The target is an HMA domain-containing protein from Alteromonadaceae.

Target sequence: MMKITTDFVRYLNIFIFAVLLGTSFNAAQAEESVSTDVRTATLAVENMTCAMCPITVKKSLTNLEGVIDADVNFDHKTAKVVYHENSVSIEQLTKATTNVGYPSVVSK

Starting binder: SHMRERRKQIIRTILRLAIAVRRNPEAMKEVARIAKRLKAEYPEEFEEVFDEIYRREGDKAEEAYLKILDA

Predicted starting complex, target first:
Amino acid sequence: MMKITTDFVRYLNIFIFAVLLGTSFNAAQAEESVSTDVRTATLAVENMTCAMCPITVKKSLTNLEGVIDADVNFDHKTAKVVYHENSVSIEQLTKATTNVGYPSVVSK
Amino acid sequence: SHMRERRKQIIRTILRLAIAVRRNPEAMKEVARIAKRLKAEYPEEFEEVFDEIYRREGDKAEEAYLKILDA
């Protein structure tokens, strides 16, 4: 065991270790490992003519298991969906919005 | 027409009630059932009334609508 006897080095090592542990605690959210199955799809959404429309569309998408997030843009009539491709398919995404009255197609 | 306005007033009453009880699950069950029926039967009137209420109530209207969909 190499003996590091300077108070400065010991104090610095303790501080560095505490900072690393602190980041681990704050990174309970840093369970956000980069998932290789995460994909983004953009849907062109029909019938988006009202204030409740983007609310309904977003809800229909986020209700699906495997959907991480859905960003509905009223002005562009699009829904940008972040999802686990091993859990949900693009066909399920477009079916979900269609089932609530908002037919959609993949845009890209 | 008078019938269309009557339907809109019924929808307005139900949506305002949904806003009032949006955080009470038991009260929300019956309000949501009625709201879903009105939306299914009179979708255009429902949309117009929701737009009116959303302009005034904003987040409260959105929360109430989400609770209706979940009920």
């Amino acid at each position: 065991m190499m003996k590091i006897t300077t108070d400065f080095v010991r104090y610095l090592n303790i501080f560095i270790f505490a900072v690393l542990l602190g980041t681990s605690f704050n990174a309970a959210q840093a369970e956000e490992s980069v998932s290789t199955d995460v994909r983004t799809a953009t849907l062109a959404v029909e019938n988006m003519t009202c204030a409740m429309c983007p609310i309904t569309v977003k809800k229909s998408l986020t209700n699906l298991e495997g959907v991480i997030d859905a960003d509905v843009n009223f002005d562009h009539k699009t829904a940008k969906v972040v999802y686990h491709e091993n859990s949900v398919s693009i066909e399920q995404l477009t079916k979900a919005t269609t089932n609530v009255g908002y037919p959609s197609v993949v845009s890209k | 027409s008078h019938m269309r306005e009557r339907r809109k007033q019924i929808i307005r009453t139900i949506l305002r009630l949904a806003i009032a009880v949006r955080r009470n699950p038991e009260a929300m069950k019956e309000v949501a059932r009625i709201a879903k029926r009105l939306k299914a039967e009179y979708p255009e009137e429902f949309e117009e009334v929701f737009d009116e209420i959303y302009r005034r109530e904003g987040d409260k209207a959105e929360e109430a609508y989400l609770k209706i969909l979940d009920a």

Every structure and binding effect described here is predicted by computation, not measured.

Problem. The starting binder has no reliable pose, so its contacts are unknown. After Glu47Ser, Tyr65Trp and Leu66Ile, is it predicted to attach better?

Solution. Yes, and this becomes the working design. Trp65 packs against target Met52 and Ile55 and hydrogen-bonds to Thr56, Ile66 meets Ile55, and Ser47 grazes Cys50 and Met52. Covering this hydrophobic patch probably helps, though no single change can be credited.

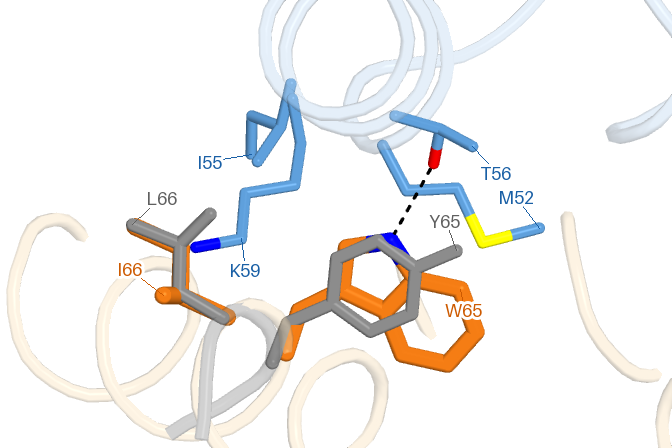
Tyr65Trp and Leu66Ile beside target Met52, Ile55, Thr56 and Lys59, with old side chains gray, new ones orange and target residues blue. Only one of the repeated predictions is pictured each time, with dashes for its possible hydrogen bonds; the text goes by what most predictions agree on, which may be fewer bonds.

Problem. Binder Phe50 rests on target Ala51 and Met52. Does Phe50Trp compromise predicted binding?

Solution. Yes, severely. No dependable pose remains, perhaps because the larger ring does not fit between the proteins.

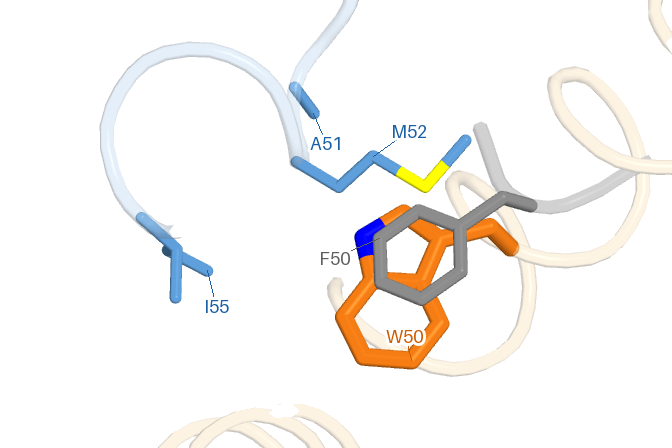
Phe50Trp with target Ala51, Met52 and Ile55.

Problem. Binder Glu62 lies against target Ile55. Does Glu62Asn undermine the working design's modelled binding?

Solution. Yes, it does, and the pose becomes uncertain. Glutamate may offer a useful pairing of a carbon stem against Ile55 with a charged tip.

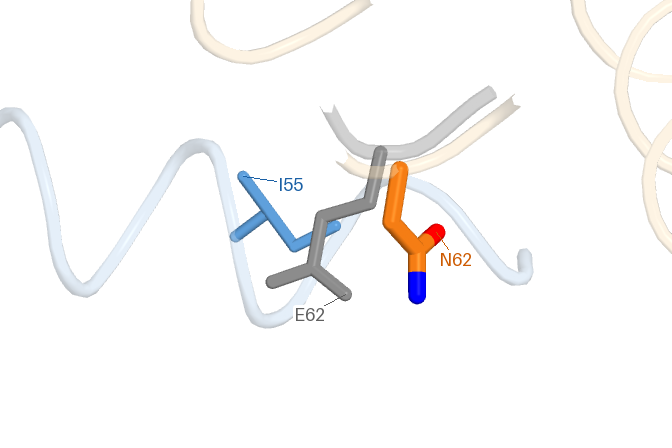
Glu62Asn with target Ile55.

Problem. Binder Asp51 packs against target Cys50 and hydrogen-bonds to the Ala51 backbone. Is attachment predicted to improve with Asp51Arg?

Solution. Yes, greatly, and the change is kept. Arg51 only brushes Ala51, but binder Ser47 takes over both of the aspartate's contacts. Binder Ile66 gains target Lys59, while binder Tyr54 loses its packing on Ala51. The benefit seems to come from the interface resettling.

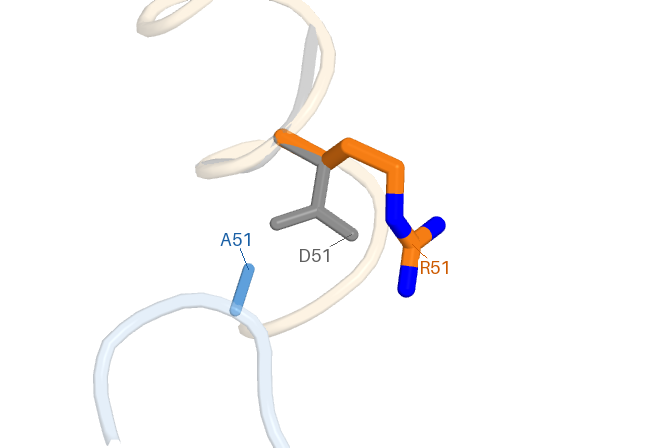
Asp51Arg with target Ala51, the old binder laid onto the new pose.

Problem. Binder Tyr54 grazes target Ile55, Leu69 packs against Thr56, and Asp70 forms a salt bridge with Lys59. Do Tyr54Phe, Leu69Ile and Asp70Glu compromise computed binding?

Solution. Yes, badly, leaving no trustworthy pose. Each change is chemically mild, but altered branching or reach could disturb the fit at Thr56 and Lys59.

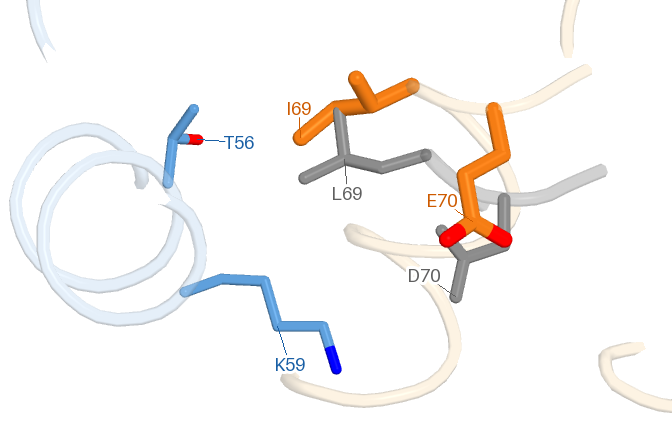
Leu69Ile and Asp70Glu with target Thr56 and Lys59.

Problem. Binder Arg51 and Tyr54 lightly touch target Ala51 and Ile55 respectively, and Asp70 pairs with Lys59. Do Arg51Ile, Tyr54Phe and Asp70Pro undermine the predicted interaction?

Solution. Yes, heavily, and the binder cannot be placed reliably. Proline cannot form the salt bridge and may distort the helix end, though the other changes could contribute.

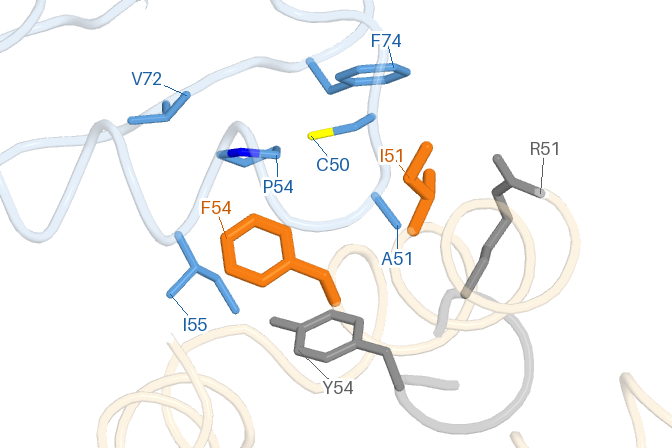
Arg51Ile and Tyr54Phe with target Cys50, Ala51, Pro54, Ile55, Val72 and Phe74.

Problem. Binder Tyr54 skims target Ile55, and Gly58 makes no lasting contact. With Tyr54Leu and Gly58Pro, is the binder expected to attach better?

Solution. Yes, and both join the working design. Leu54 grazes target Ala51 and Ile55, binder Arg51 now packs against Ala51, and Pro58 has no steady partner. Leucine may let the helix settle closer, or proline may stiffen the start of the fourth helix.

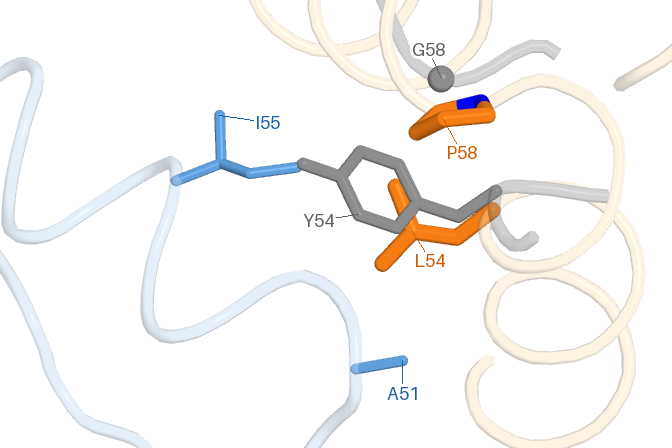
Tyr54Leu and Gly58Pro with target Ala51 and Ile55.

Problem. Binder Lys39 packs against target Met52, Ser47 engages Cys50 and the Ala51 backbone, and Glu62 meets Ile55. Do Lys39Val, Ser47Trp and Glu62Asp compromise predicted binding?

Solution. Yes, greatly, and no reliable pose emerges. Tryptophan may crowd the target loop, while the shorter valine and aspartate may not reach their partners.

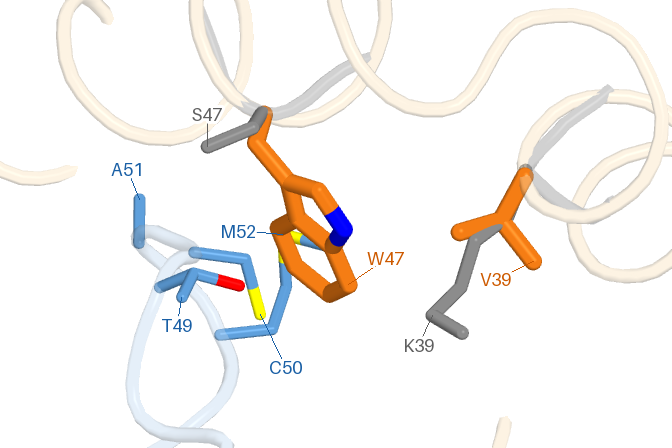
Ser47Trp and Lys39Val with target Thr49, Cys50, Ala51 and Met52, the variant laid onto the earlier pose.

Problem. Binder Arg51 rests on target Ala51, while Trp65 covers Met52 and Ile55 and hydrogen-bonds to Thr56. Do Arg51Asp and Trp65Phe undermine modelled binding?

Solution. Yes, sharply, and the pose is unresolved. Restoring aspartate reverses an earlier gain, and phenylalanine lacks tryptophan's breadth and hydrogen-bond donor, so both are plausible causes.

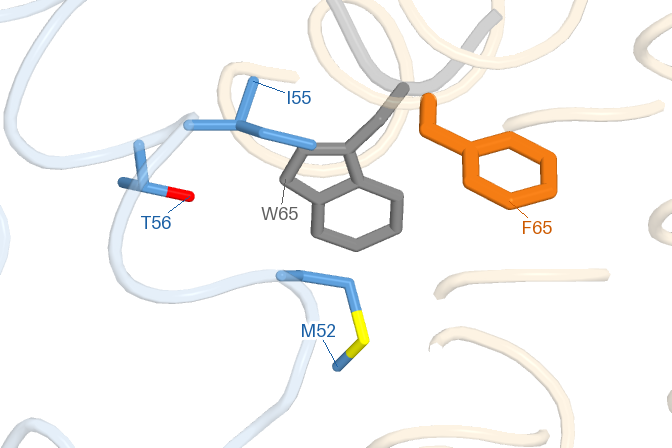
Trp65Phe with target Met52, Ile55 and Thr56, the variant laid onto the earlier pose.

Problem. Binder Lys39 and Trp65 share target Met52, and Ser47 holds the Cys50–Ala51 loop. Do Lys39His, Ser47Glu and Trp65Phe improve predicted attachment?

Solution. No, it is far poorer, with no credible pose. Weaker coverage of Met52 or a charge beside the loop could be responsible.

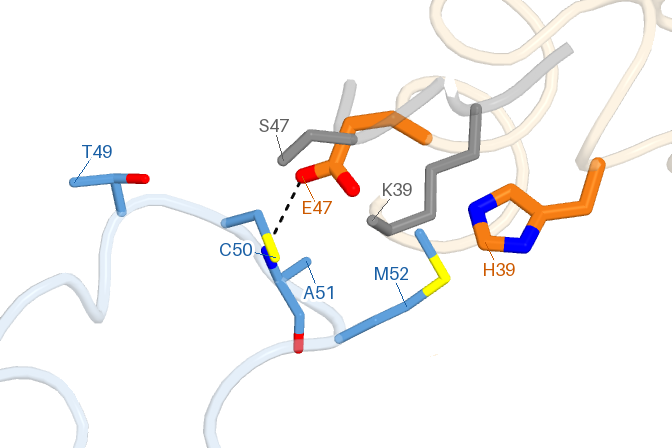
Ser47Glu and Lys39His with target Thr49, Cys50, Ala51 and Met52.

Problem. Binder Phe46 contacts target Met52, Phe50 spans Ala51, Met52 and Ile55, and Glu62 flanks Ile55. Do Phe46Trp, Phe50Tyr and Glu62Gln compromise computed binding?

Solution. Yes, severely, and the placement becomes uncertain. Both rings grow larger and more polar against a nonpolar surface, and position 62 loses its charge, but these effects cannot be separated.

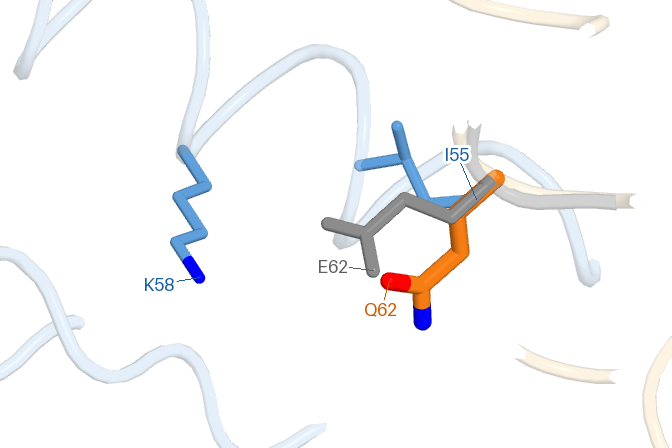
Glu62Gln with target Ile55 and Lys58, the variant laid onto the earlier pose.

Problem. Binder Ile66 packs against target Ile55 and Lys59. Does Ile66Asp undermine the predicted hold on the target?

Solution. Yes, greatly. Asp66 still packs against Lys59 and adds a salt bridge to it, but loses Ile55, and binder Arg51 no longer packs on target Ala51. The charge pair apparently cannot replace the hydrophobic contact.

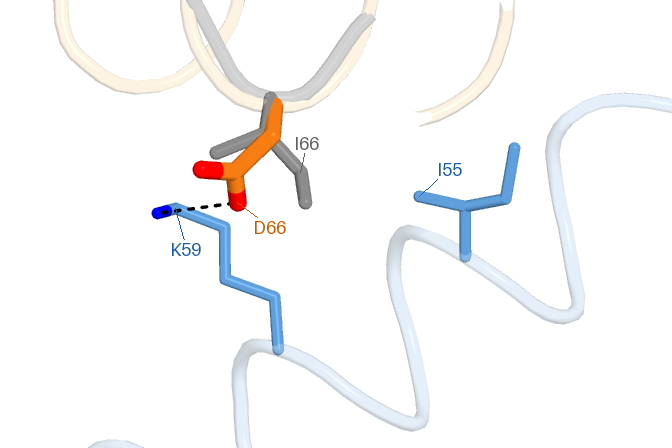
Ile66Asp with target Ile55 and Lys59.

Problem. Binder Arg51 lies on target Ala51, and Glu62 on Ile55. Is the binder expected to attach better after Arg51Trp and Glu62Val?

Solution. No, much less well. Trp51 reaches target Ala51, Pro54 and Phe74, while Val62 has no steady contact. The wider reach may not offset the loss at Ile55, or may itself be unfavorable.

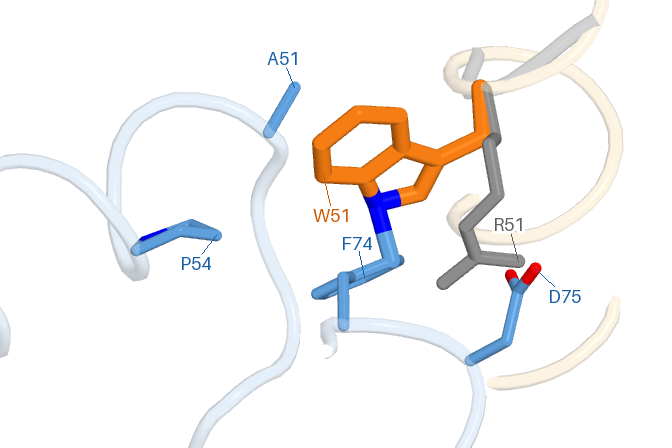
Arg51Trp with target Ala51, Pro54, Phe74 and Asp75, the old binder laid onto the new pose.

Problem. Binder Ser47 packs against target Cys50 and hydrogen-bonds to the Ala51 backbone. Does Ser47Glu alone compromise predicted binding?

Solution. Yes, severely. Glu47 keeps both interactions and also packs against Ala51, so the contacts do not explain the loss. A larger, charged group may be costly to bury here.

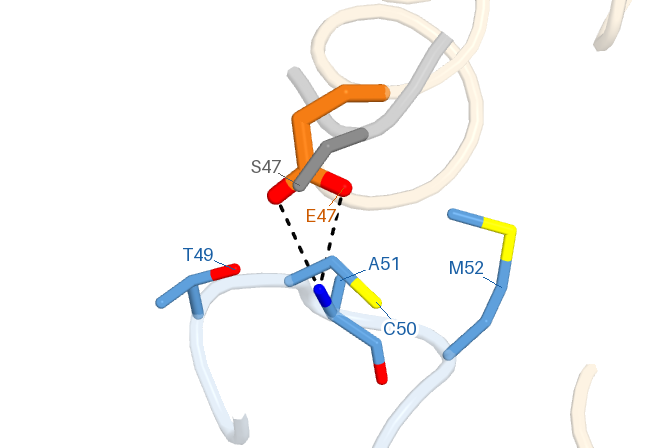
Ser47Glu with target Thr49, Cys50, Ala51 and Met52.

Problem. Binder Ala18 has no steady contact, Leu54 grazes target Ala51 and Ile55, and Trp65 engages Met52, Ile55 and Thr56. Do Ala18Met, Leu54Tyr and Trp65Tyr undermine modelled binding?

Solution. Yes, substantially, leaving no dependable pose. The tyrosines undo changes from two favorable rounds and may fit less well, although methionine could also disturb the binder's fold.

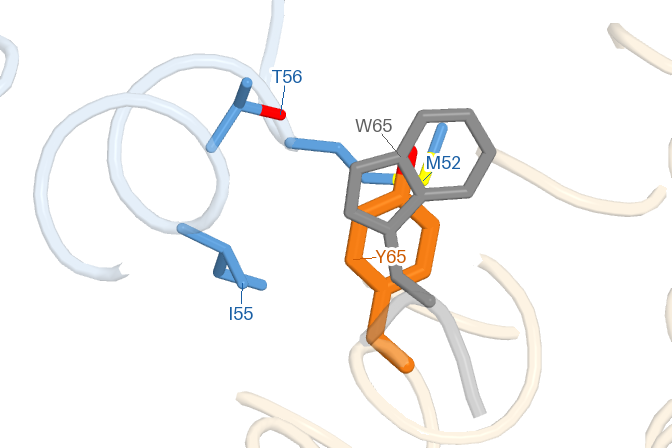
Trp65Tyr with target Met52, Ile55 and Thr56.

Problem. Binder Arg51 meets target Ala51, Glu62 meets Ile55, and Asp70 pairs with Lys59. Is attachment predicted to improve after Arg51Lys, Glu62Trp and Asp70Gln?

Solution. No, it is far worse, and the pose cannot be trusted. Glutamine gives up the salt bridge and tryptophan may crowd Ile55, while lysine's share is unknown.

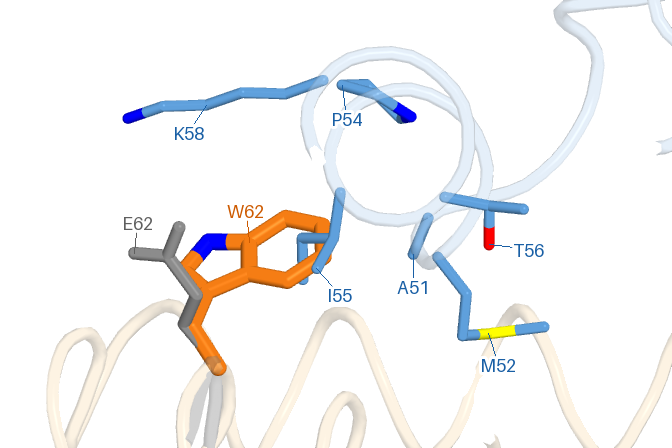
Glu62Trp with target Ala51, Met52, Pro54, Ile55, Thr56 and Lys58, the variant laid onto the earlier pose.

The best design carries Glu47Ser, Asp51Arg, Tyr54Leu, Gly58Pro, Tyr65Trp and Leu66Ile. It has a confidently modelled interface and is predicted to bind far better than the start.

Final binder: SHMRERRKQIIRTILRLAIAVRRNPEAMKEVARIAKRLKAEYPEEFSEVFREILRREPDKAEEAWIKILDA

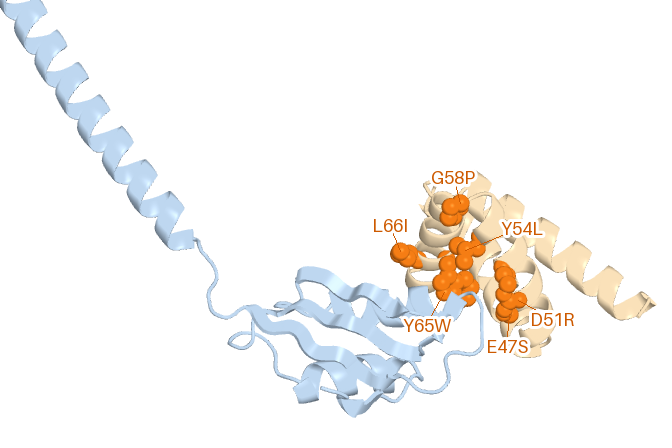
The final complex, with the target pale blue, the binder pale orange and side chains differing from the start as orange spheres.

The predictions favor close hydrophobic coverage of target Met52 and Ile55. Binder Phe50 and Trp65 span both, with Trp65 also hydrogen-bonding to Thr56. Phe46 and Lys39 support Met52, while Glu62 and nonpolar Ile66 flank Ile55. At the target's Cys50–Ala51 loop, they favor small, polar Ser47, with Arg51 and Leu54 nearby. At the other edge, binder Leu69 packs against target Thr56 and Lys59, and acidic Asp70 pairs with Lys59.

On the binder, the predictions argue most directly against tryptophan at 50, asparagine at 62, and acidic residues at 47, 51 or 66. Smaller rings at 65 and replacements at 70 also fared poorly, but only alongside other changes. Extra contacts or an added salt bridge do not by themselves improve predicted binding.